The target is an acetyltransferase from Actinomycetes, possibly a single domain of the protein.

Target sequence: MTVTLRVDATPTAGALTLRPWNAGDVEALVEIYRDPTLRRWTSLHVEDTEGAKWWLDIQDRGWRTGKRLSFAVLEDDLPGVAGYLALKRPDPQGSAAGLTYWTAAHARGRGVAPRALEGLSTWALSTGGLRHLELIHEAANEASCRVAGKASFRLHHTLPDGSHVHMRDCR

Starting minibinder sequence: MSELEKEVEKRIEELQDLVDEAVDYLEDAPRSGNPEYEELEEKTFEFRKLVKKAKGMTSEQIDKTYKQLKKFVKEVRTKLFAAQ

Modelled complex:
Amino acid sequence: MTVTLRVDATPTAGALTLRPWNAGDVEALVEIYRDPTLRRWTSLHVEDTEGAKWWLDIQDRGWRTGKRLSFAVLEDDLPGVAGYLALKRPDPQGSAAGLTYWTAAHARGRGVAPRALEGLSTWALSTGGLRHLELIHEAANEASCRVAGKASFRLHHTLPDGSHVHMRDCR
Amino acid sequence: MSELEKEVEKRIEELQDLVDEAVDYLEDAPRSGNPEYEELEEKTFEFRKLVKKAKGMTSEQIDKTYKQLKKFVKEVRTKLFAAQ
């Protein structure tokens, strides 16, 4: 069972669609991972179509097990995949999830990440049945810190390696 | 499909889940500051290749692989996160 979500347009930005990844995304994924900024802030990378197919298999299994609910982020008025967003649930029957995301180079600077993260978080903490969300980023990744704040996450604590843990709870 | 075949397929799915768990740990850990990162990544990829061939394995081979992979996933978690 999969979910597709919509983030409404604003006066200054078009609507977003958050949908499951699929086989049609192979070429976009390979191109996106050529970006040095994305590679700097992610630990695992897609290098070619074989790697992309393996990556997509992981997303598909995540939906089937409930352990990773992952989305391609689309800007409805523009071509291409704008980003990635996922809820990672070590216990699919539990009330907590971690969030991970990235934004494709061509889609940066338009507020895509914080809007998508806000939309997913709102759904997750209501219809999605979760009560606690966390987002962890390296201290040096100031962009992720700003994204978390814009999506109503609060800085909660730091880890021994210096990473920041932001949290958002249901009201 | 026989009950034995259903059991084997379920065990193969468990192997895939363990590989995915190792991948999740690798995603969550920074590459910098983890001198064992590349070795753990390479072993995860080797397990991925092995599990893709699991349909050709005997039940005994699947069970052995499961034990190895479960131990490996614990190693990944320990080496990347417990030293914090």
């Amino acid at each position: 069972m999969t979910v597709t979500l919509r983030v409404d347009a604003t006066p200054t930005a078009g609507a977003l669609t958050l949908r499951p990844w699929n086989a049609g995304d192979v070429e976009a994924l390979v191109e996106i991972y050529r970006d040095p900024t994305l590679r700097r802030w992610t630990s695992l990378h897609v290098e070619d179509t074989e790697g992309a197919k393996w990556w997509l298999d992981i997303q598909d299994r995540g939906w089937r097990t409930g352990k990773r609910l992952s989305f391609a982020v689309l800007e409805d008025d523009l071509p291409g995949v704008a980003g990635y967003l996922a809820l990672k649930r070590p216990d699919p029957q539990g009330s907590a999830a971690g969030l991970t995301y990235w934004t494709a180079a061509h889609a940066r600077g338009r507020g895509v990440a914080p809007r998508a993260l806000e939309g997913l978080s709102t759904w997750a903490l209501s219809t999605g049945g979760l009560r606690h969300l966390e987002l962890i980023h390296e201290a040096a990744n100031e962009a992720s810190c700003r994204v978390a704040g814009k999506a109503s996450f609060r800085l909660h604590h730091t880890l021994p390696d210096g990473s920041h843990v932001h949290m958002r709870d249901c009201r | 499909m026989s009950e034995l075949e259903k059991e084997v397929e379920k065990r193969i799915e468990e192997l895939q889940d363990l590989v995915d768990e190792a991948v999740d740990y690798l995603e969550d850990a920074p590459r910098s500051g983890n001198p064992e990162y590349e070795e753990l990544e390479e072993k995860t990829f080797e397990f991925r290749k092995l599990v893709k061939k699991a349909k050709g394995m005997t039940s005994e081979q699947i069970d052995k692989t499961y034990k190895q992979l479960k131990k490996f996933v614990k190693e990944v978690r320990t080496k990347l996160f417990a030293a914090q």

All structures and binding effects described here are computed, and none is measured.

Per the model, p.Glu27Lys with p.Tyr37Ile probably impairs recognition of the target severely, and the variant cannot be placed reliably. In the starting design, which serves as the reference, binder Glu27 on helix 1 forms salt bridges with target Arg68 and Lys88, while Tyr37 on helix 2 rests against target Ser43. Lysine would bring positive charge to a positive patch, a plausible cause, although neither mutation is tested alone.

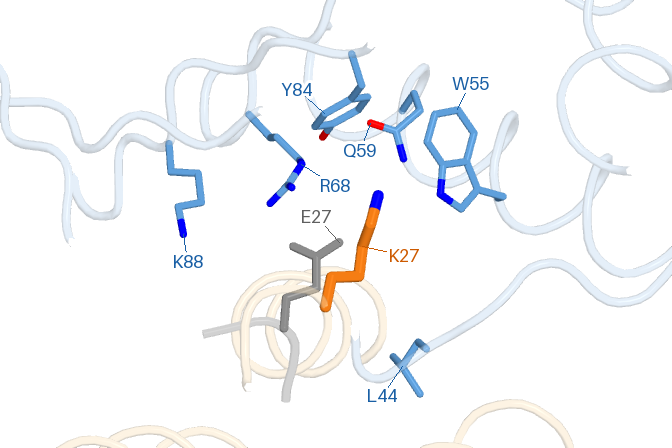
p.Glu27Lys near target Leu44, Arg68 and Lys88, with the old side chain gray, the new one orange and target residues blue. Throughout, dashed lines are the polar contacts of just the one model drawn; the text counts only contacts that most of the models share.

With p.Asp28Ser and p.Gln84Trp, the predicted affinity falls. Binder position 28 on helix 1 trades its salt bridge to target Lys88 for a hydrogen bond. At the binder's C terminus, where glutamine only grazes the target, tryptophan lies against target Ile136, Leu159 and Asp161. The added surface may fail to repay the lost charge pairing.

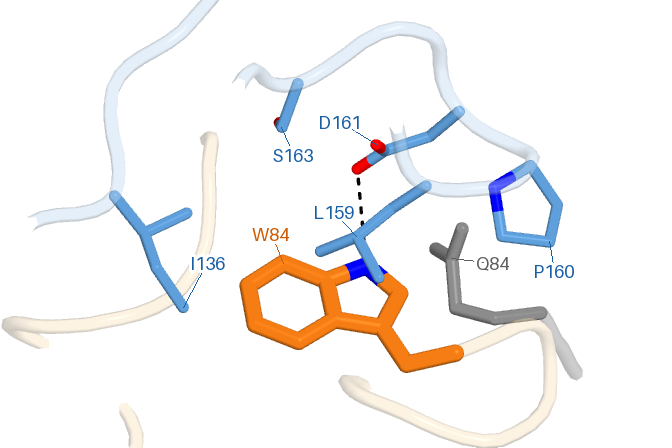
p.Gln84Trp near target Ile136, Leu159 and Asp161, with the old binder laid onto the new pose.

The p.Asp20Glu, p.Asp24Asn variant is thought to be far less able to bind the target, and it has no dependable pose. On helix 1 of the reference, Asp20 touches target Ile58 and pairs with target Arg61, and Asp24 pairs with target Arg68. Glutamate keeps the charge but reaches farther, so it may fit the first site poorly. Asparagine removes the charge at the second.

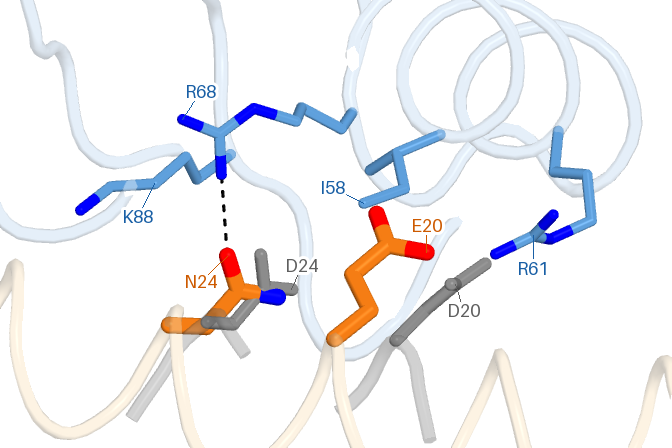
p.Asp20Glu and p.Asp24Asn near target Ile58, Arg61, Arg68 and Lys88.

Against the reference, p.Tyr37Ile with p.Arg48Phe is predicted to make a poorer binder. Isoleucine loses tyrosine's contact with target Ser43, and the hydrogen bonds from binder Ala29 and Arg31 to that serine also go. Phenylalanine on helix 2 still lies against target Trp54, as arginine does, so the aromatic ring finds no new partner to offset these losses.

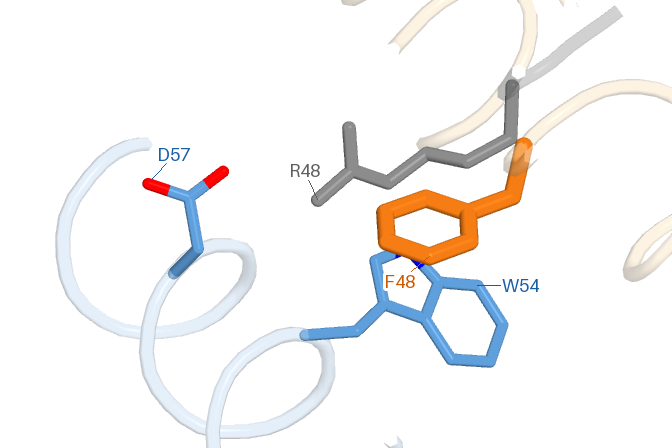
p.Arg48Phe near target Trp54 and Asp57.

Per the model, p.Asp20Glu with p.Asp28Phe probably weakens recognition greatly, leaving the binder's position unresolved. Phenylalanine cannot replace the salt bridge from binder Asp28 to target Lys88. Both variants containing Glu20 fare badly, which suggests that the shorter aspartate suits target Arg61 better, though each carries another mutation.

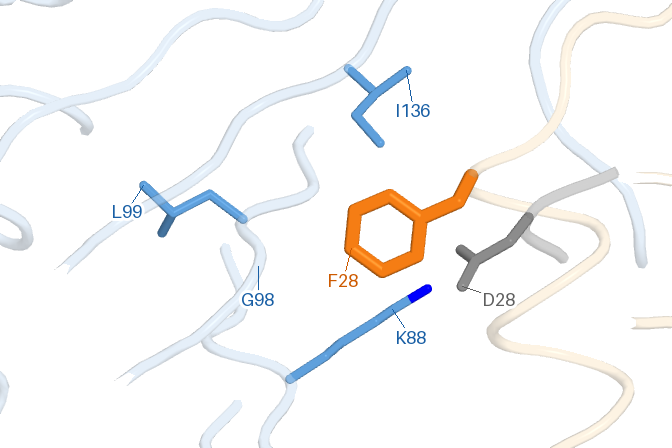
p.Asp28Phe near target Lys88, Leu99 and Ile136.

With p.Glu41Ser and p.Gln84Glu, the computed affinity falls steeply, and no convincing complex forms. Binder Glu41 on helix 2 leans on target Leu44, which serine may be too short to reach. Glutamate at position 84 would also put negative charge close to target Asp161. Either could contribute.

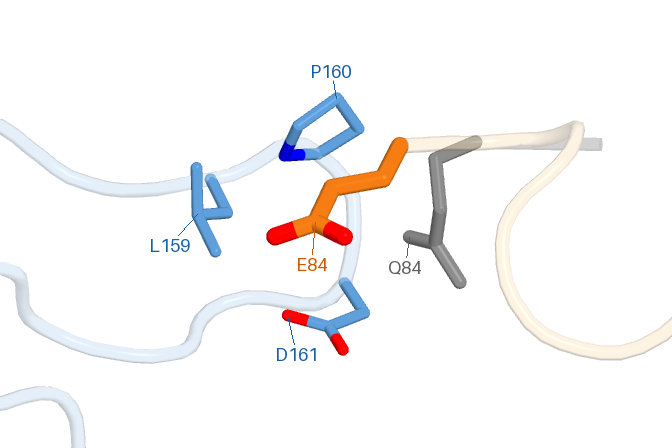
p.Gln84Glu near target Leu159, Pro160 and Asp161, with the variant laid onto the earlier design's pose.

The p.Gln16Trp, p.Leu26Ser variant is expected to be much less able to bind, with no trustworthy placement on the target. Both sites are on binder helix 1, where Gln16 meets target Arg61 and Leu26 makes a hydrophobic contact with target Leu44. Tryptophan may crowd the first site, while serine strips nonpolar surface from the second.

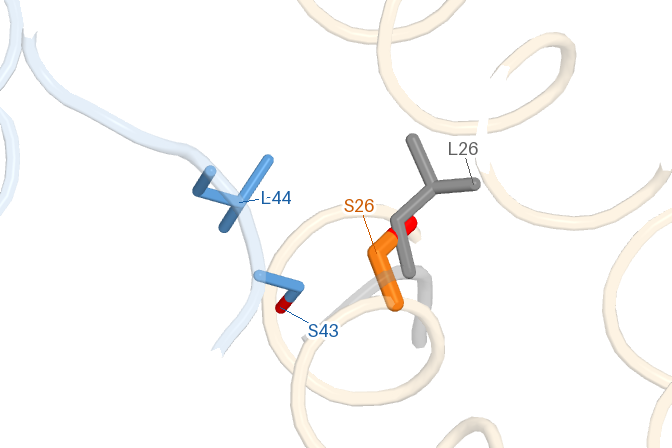
p.Leu26Ser near target Ser43 and Leu44.

Against the reference, p.Pro30His with p.Tyr37Arg is predicted to give a weaker binder. In the loop between the binder's helices, histidine settles against target Glu138 and Asp161, improving on proline's glancing contact. Arg37 hydrogen-bonds to target Ser43, but binder Ala29 and Arg31 lose their bonds to it. With gains as well as losses, the contacts offer no clear explanation.

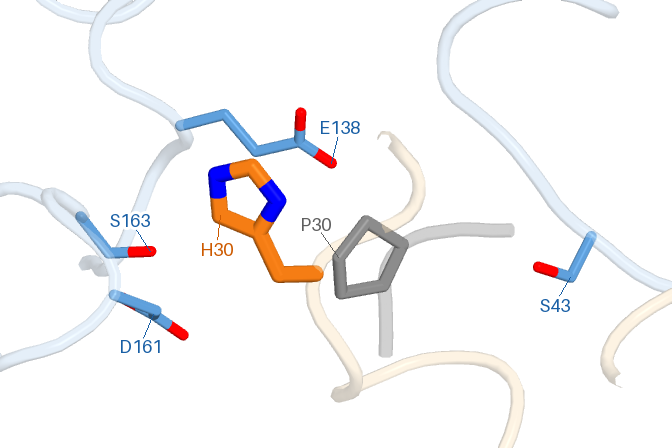
p.Pro30His near target Ser43, Glu138 and Asp161.

Per the model, p.Gln16Ala with p.Asp24Ser probably enhances recognition of the target. Alanine, which favors helices, keeps the contact with target Arg61. Ser24 gives up the salt bridge to target Arg68 and hydrogen-bonds to target Lys88, including through backbone. Binder Glu13 and Asp17 gain salt bridges to target Arg64 and Lys67, and binder Val23 reaches target Leu44 as Leu26 leaves it.

Smaller side chains may let helix 1 seat more favorably, though the credit cannot be divided. Binder Ala29 and Arg31 again release target Ser43, so that loss need not be harmful. This variant becomes the reference, and both mutations carry forward.

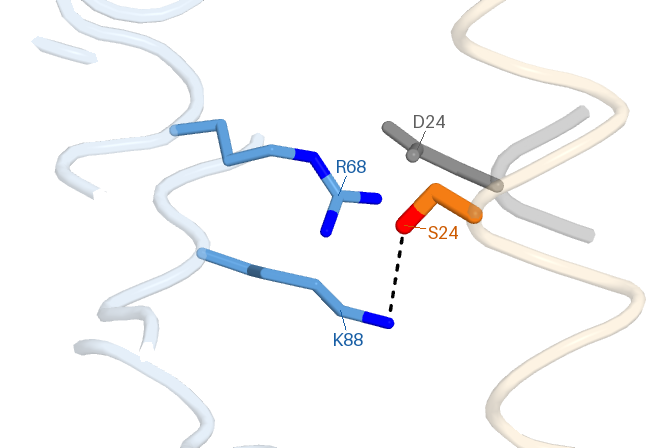
p.Asp24Ser near target Arg68 and Lys88.

With p.Val23Asn and p.Ser24Tyr, the modelled affinity drops sharply and the pose becomes uncertain. In the reference, binder Val23 sits against target Leu44 and Trp54, a nonpolar setting that is ill suited to an amide. Tyrosine is probably also too bulky to reproduce serine's close hydrogen bonding with target Lys88.

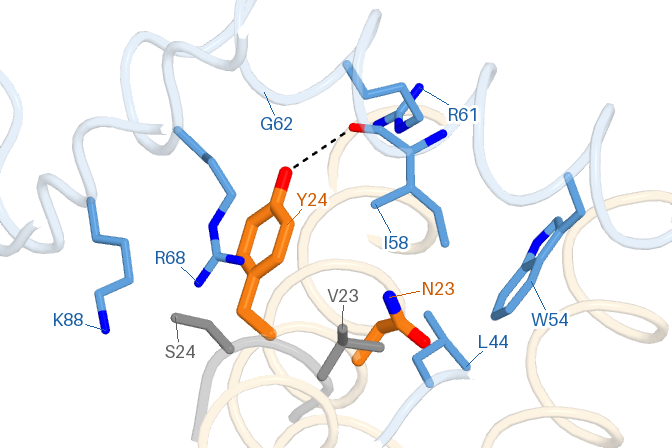
p.Val23Asn and p.Ser24Tyr near target Leu44, Trp54, Arg68 and Lys88.

The p.Ala16Val, p.Arg31Gln variant is thought to be far less able to bind, and the model cannot settle on a complex. Branched valine suits a helix less well than alanine and needs more room beside target Arg61. In the binder's loop, glutamine may not sustain the hydrogen bond that Arg31 now makes to the backbone of target Thr42.

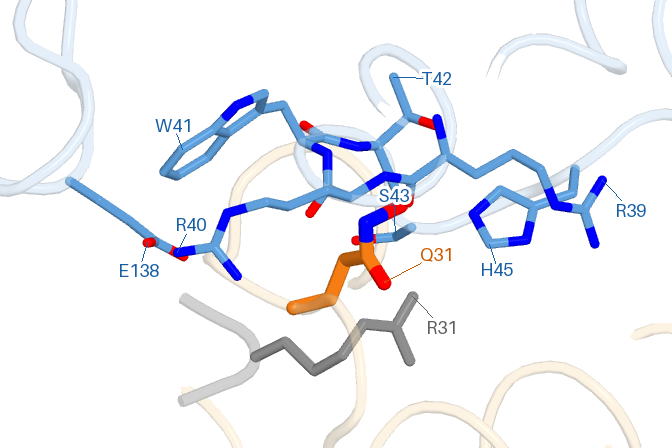
p.Arg31Gln near target Thr42, Ser43, His45 and Glu138.

Against the reference, p.Asp17Phe with p.Arg31Tyr is predicted to make a much poorer binder, without a reliable pose. Phenylalanine removes the charge with which binder Asp17, on helix 1, pairs with target Lys67. Tyrosine puts a rigid ring where flexible Arg31 reaches the backbone of target Thr42. The two effects cannot be separated.

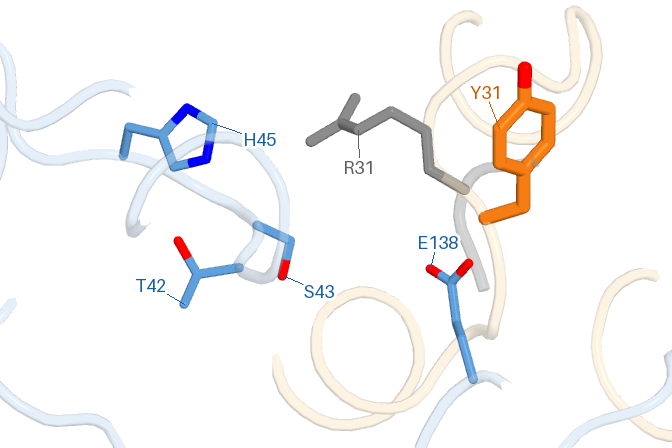
p.Arg31Tyr near target Thr42, Ser43 and His45, with the variant laid onto the earlier design's pose.

Per the model, p.Glu21Asp with p.Ala83Gly probably improves recognition of the target. Glu21 on binder helix 1 has no lasting partner, whereas the shorter aspartate joins Asp17 in pairing with target Lys67. Near the binder's C terminus, glycine only brushes target Pro160, as alanine does. The new salt bridge is the likelier explanation, although it is not isolated. Both mutations enter the reference.

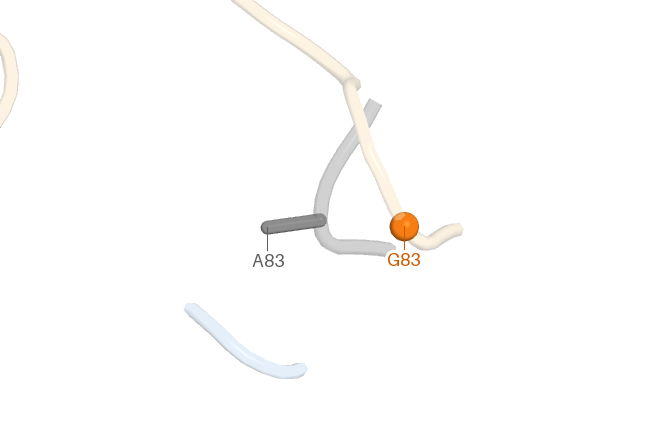
p.Ala83Gly, with no target residue close enough to be drawn.

With p.Asp17Val and p.Pro30Ala, the expected affinity falls a long way. Valine loses the salt bridge to target Lys67 and hardly reaches the target. In this reference, binder Pro30 rests on target Glu138 and Asp161, and alanine keeps little of that contact. Hydrogen bonds from binder Ser24 to target Lys88 and from binder Ser32 to target Glu138 are also lost, suggesting a wider loosening.

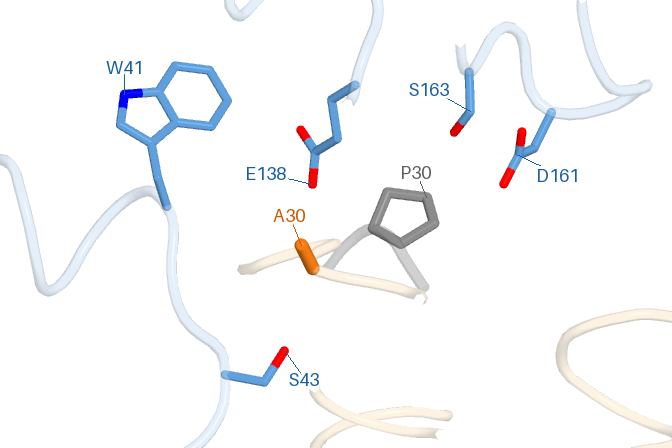
p.Pro30Ala near target Trp41, Ser43, Glu138 and Asp161.

The p.Pro30Ala, p.Arg31Gly variant is thought to be about as able to bind as the reference, which stays in place. The binder's loop finds other partners: Ala30 lies against target Thr42 and Ser43, and the Gly31 backbone hydrogen-bonds to target Arg40. Neither Pro30 nor Arg31 therefore seems indispensable. This points toward p.Asp17Val as the main liability in the preceding variant, unless glycine's flexibility is compensating for Ala30 here.

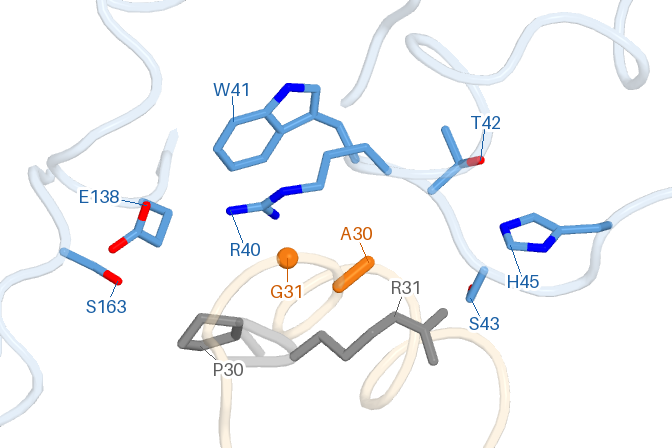
p.Pro30Ala and p.Arg31Gly near target Arg40, Thr42, Ser43 and Glu138.

Against the reference, p.Asp17Tyr with p.Ser24Gln is predicted to leave a far poorer binder. Tyrosine lies against target Arg61 and Thr65 and abandons the salt bridge to Lys67. Glutamine hydrogen-bonds to target Arg68 but merely rests against Lys88, and binder Glu27 loses its salt bridge to that lysine. New contacts apparently do not make up for weakened pairing with the target's two lysines.

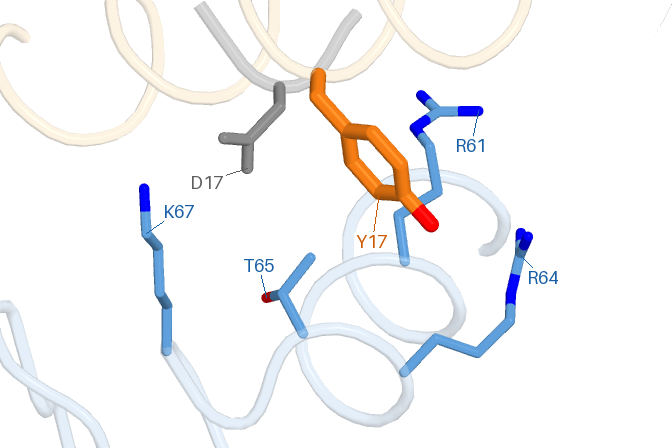
p.Asp17Tyr near target Arg61, Arg64, Thr65 and Lys67.

Per the model, p.Glu27Pro with p.Arg48Asp probably impairs recognition severely. Proline loses the salt bridges to target Arg68 and Lys88 and may distort the end of binder helix 1. Asp48 stays on target Trp54 and pairs with target Arg61, but comes close to the like charge of target Asp57. The binder shifts on the target, and its Glu13 and Ala16 lose their contacts along the target's helix.

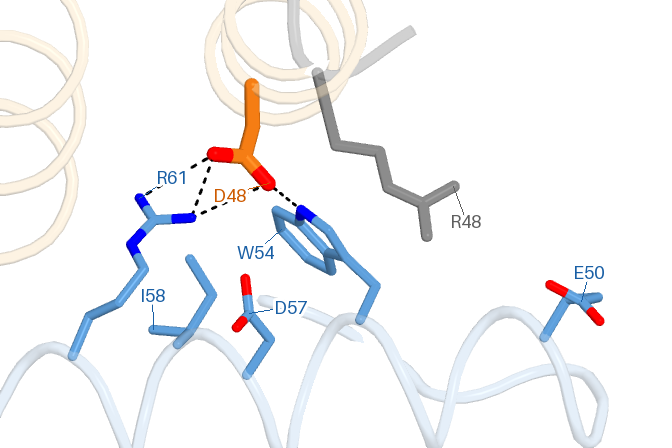
p.Arg48Asp near target Trp54, Asp57 and Arg61.

The best design overall carries p.Gln16Ala, p.Glu21Asp, p.Asp24Ser and p.Ala83Gly. It is predicted to bind far better than the starting design, and its interface is modelled with confidence.

Final sequence: MSELEKEVEKRIEELADLVDDAVSYLEDAPRSGNPEYEELEEKTFEFRKLVKKAKGMTSEQIDKTYKQLKKFVKEVRTKLFAGQ

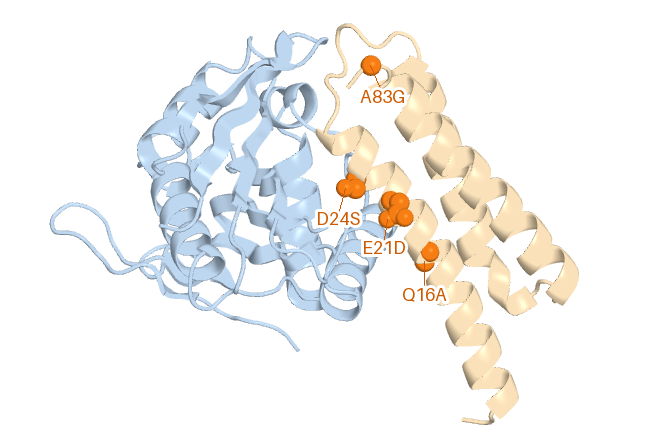
The final complex, with the target pale blue, the binder pale orange and side chains that differ from the start as orange spheres.

The predictions favor an acidic face on binder helix 1, matched to the target's basic residues. Binder Glu13 pairs with target Arg64, Asp20 with Arg61, Asp17 and Asp21 with Lys67, Glu27 with Arg68 and Lys88, and Asp28 with Lys88. Reach appears to matter along with charge, since aspartate is preferred to glutamate at positions 20 and 21. Small residues are favored between the acids: alanine at 16 against target Arg61, and serine at 24 to hydrogen-bond with target Lys88.

Beside these charges, the modelled interface relies on nonpolar contact, with binder Val23 against target Leu44 and Ile58, and binder Phe45 against target Leu44 and Trp54. On helix 2, the predictions favor keeping Tyr37 at target Ser43, Glu41 at the Leu44 backbone and Arg48 on Trp54, while binder Lys52 pairs with target Glu50. The loop at binder positions 30 and 31 tolerates alanine with glycine, though without gain.

The predictions disfavor removing the charge at binder positions 17, 27 or 28, enlarging 16 or 24, making 23 polar, and placing acids at 48 or 84, near target aspartates. Because every variant pairs two mutations, these preferences for single positions remain inferences.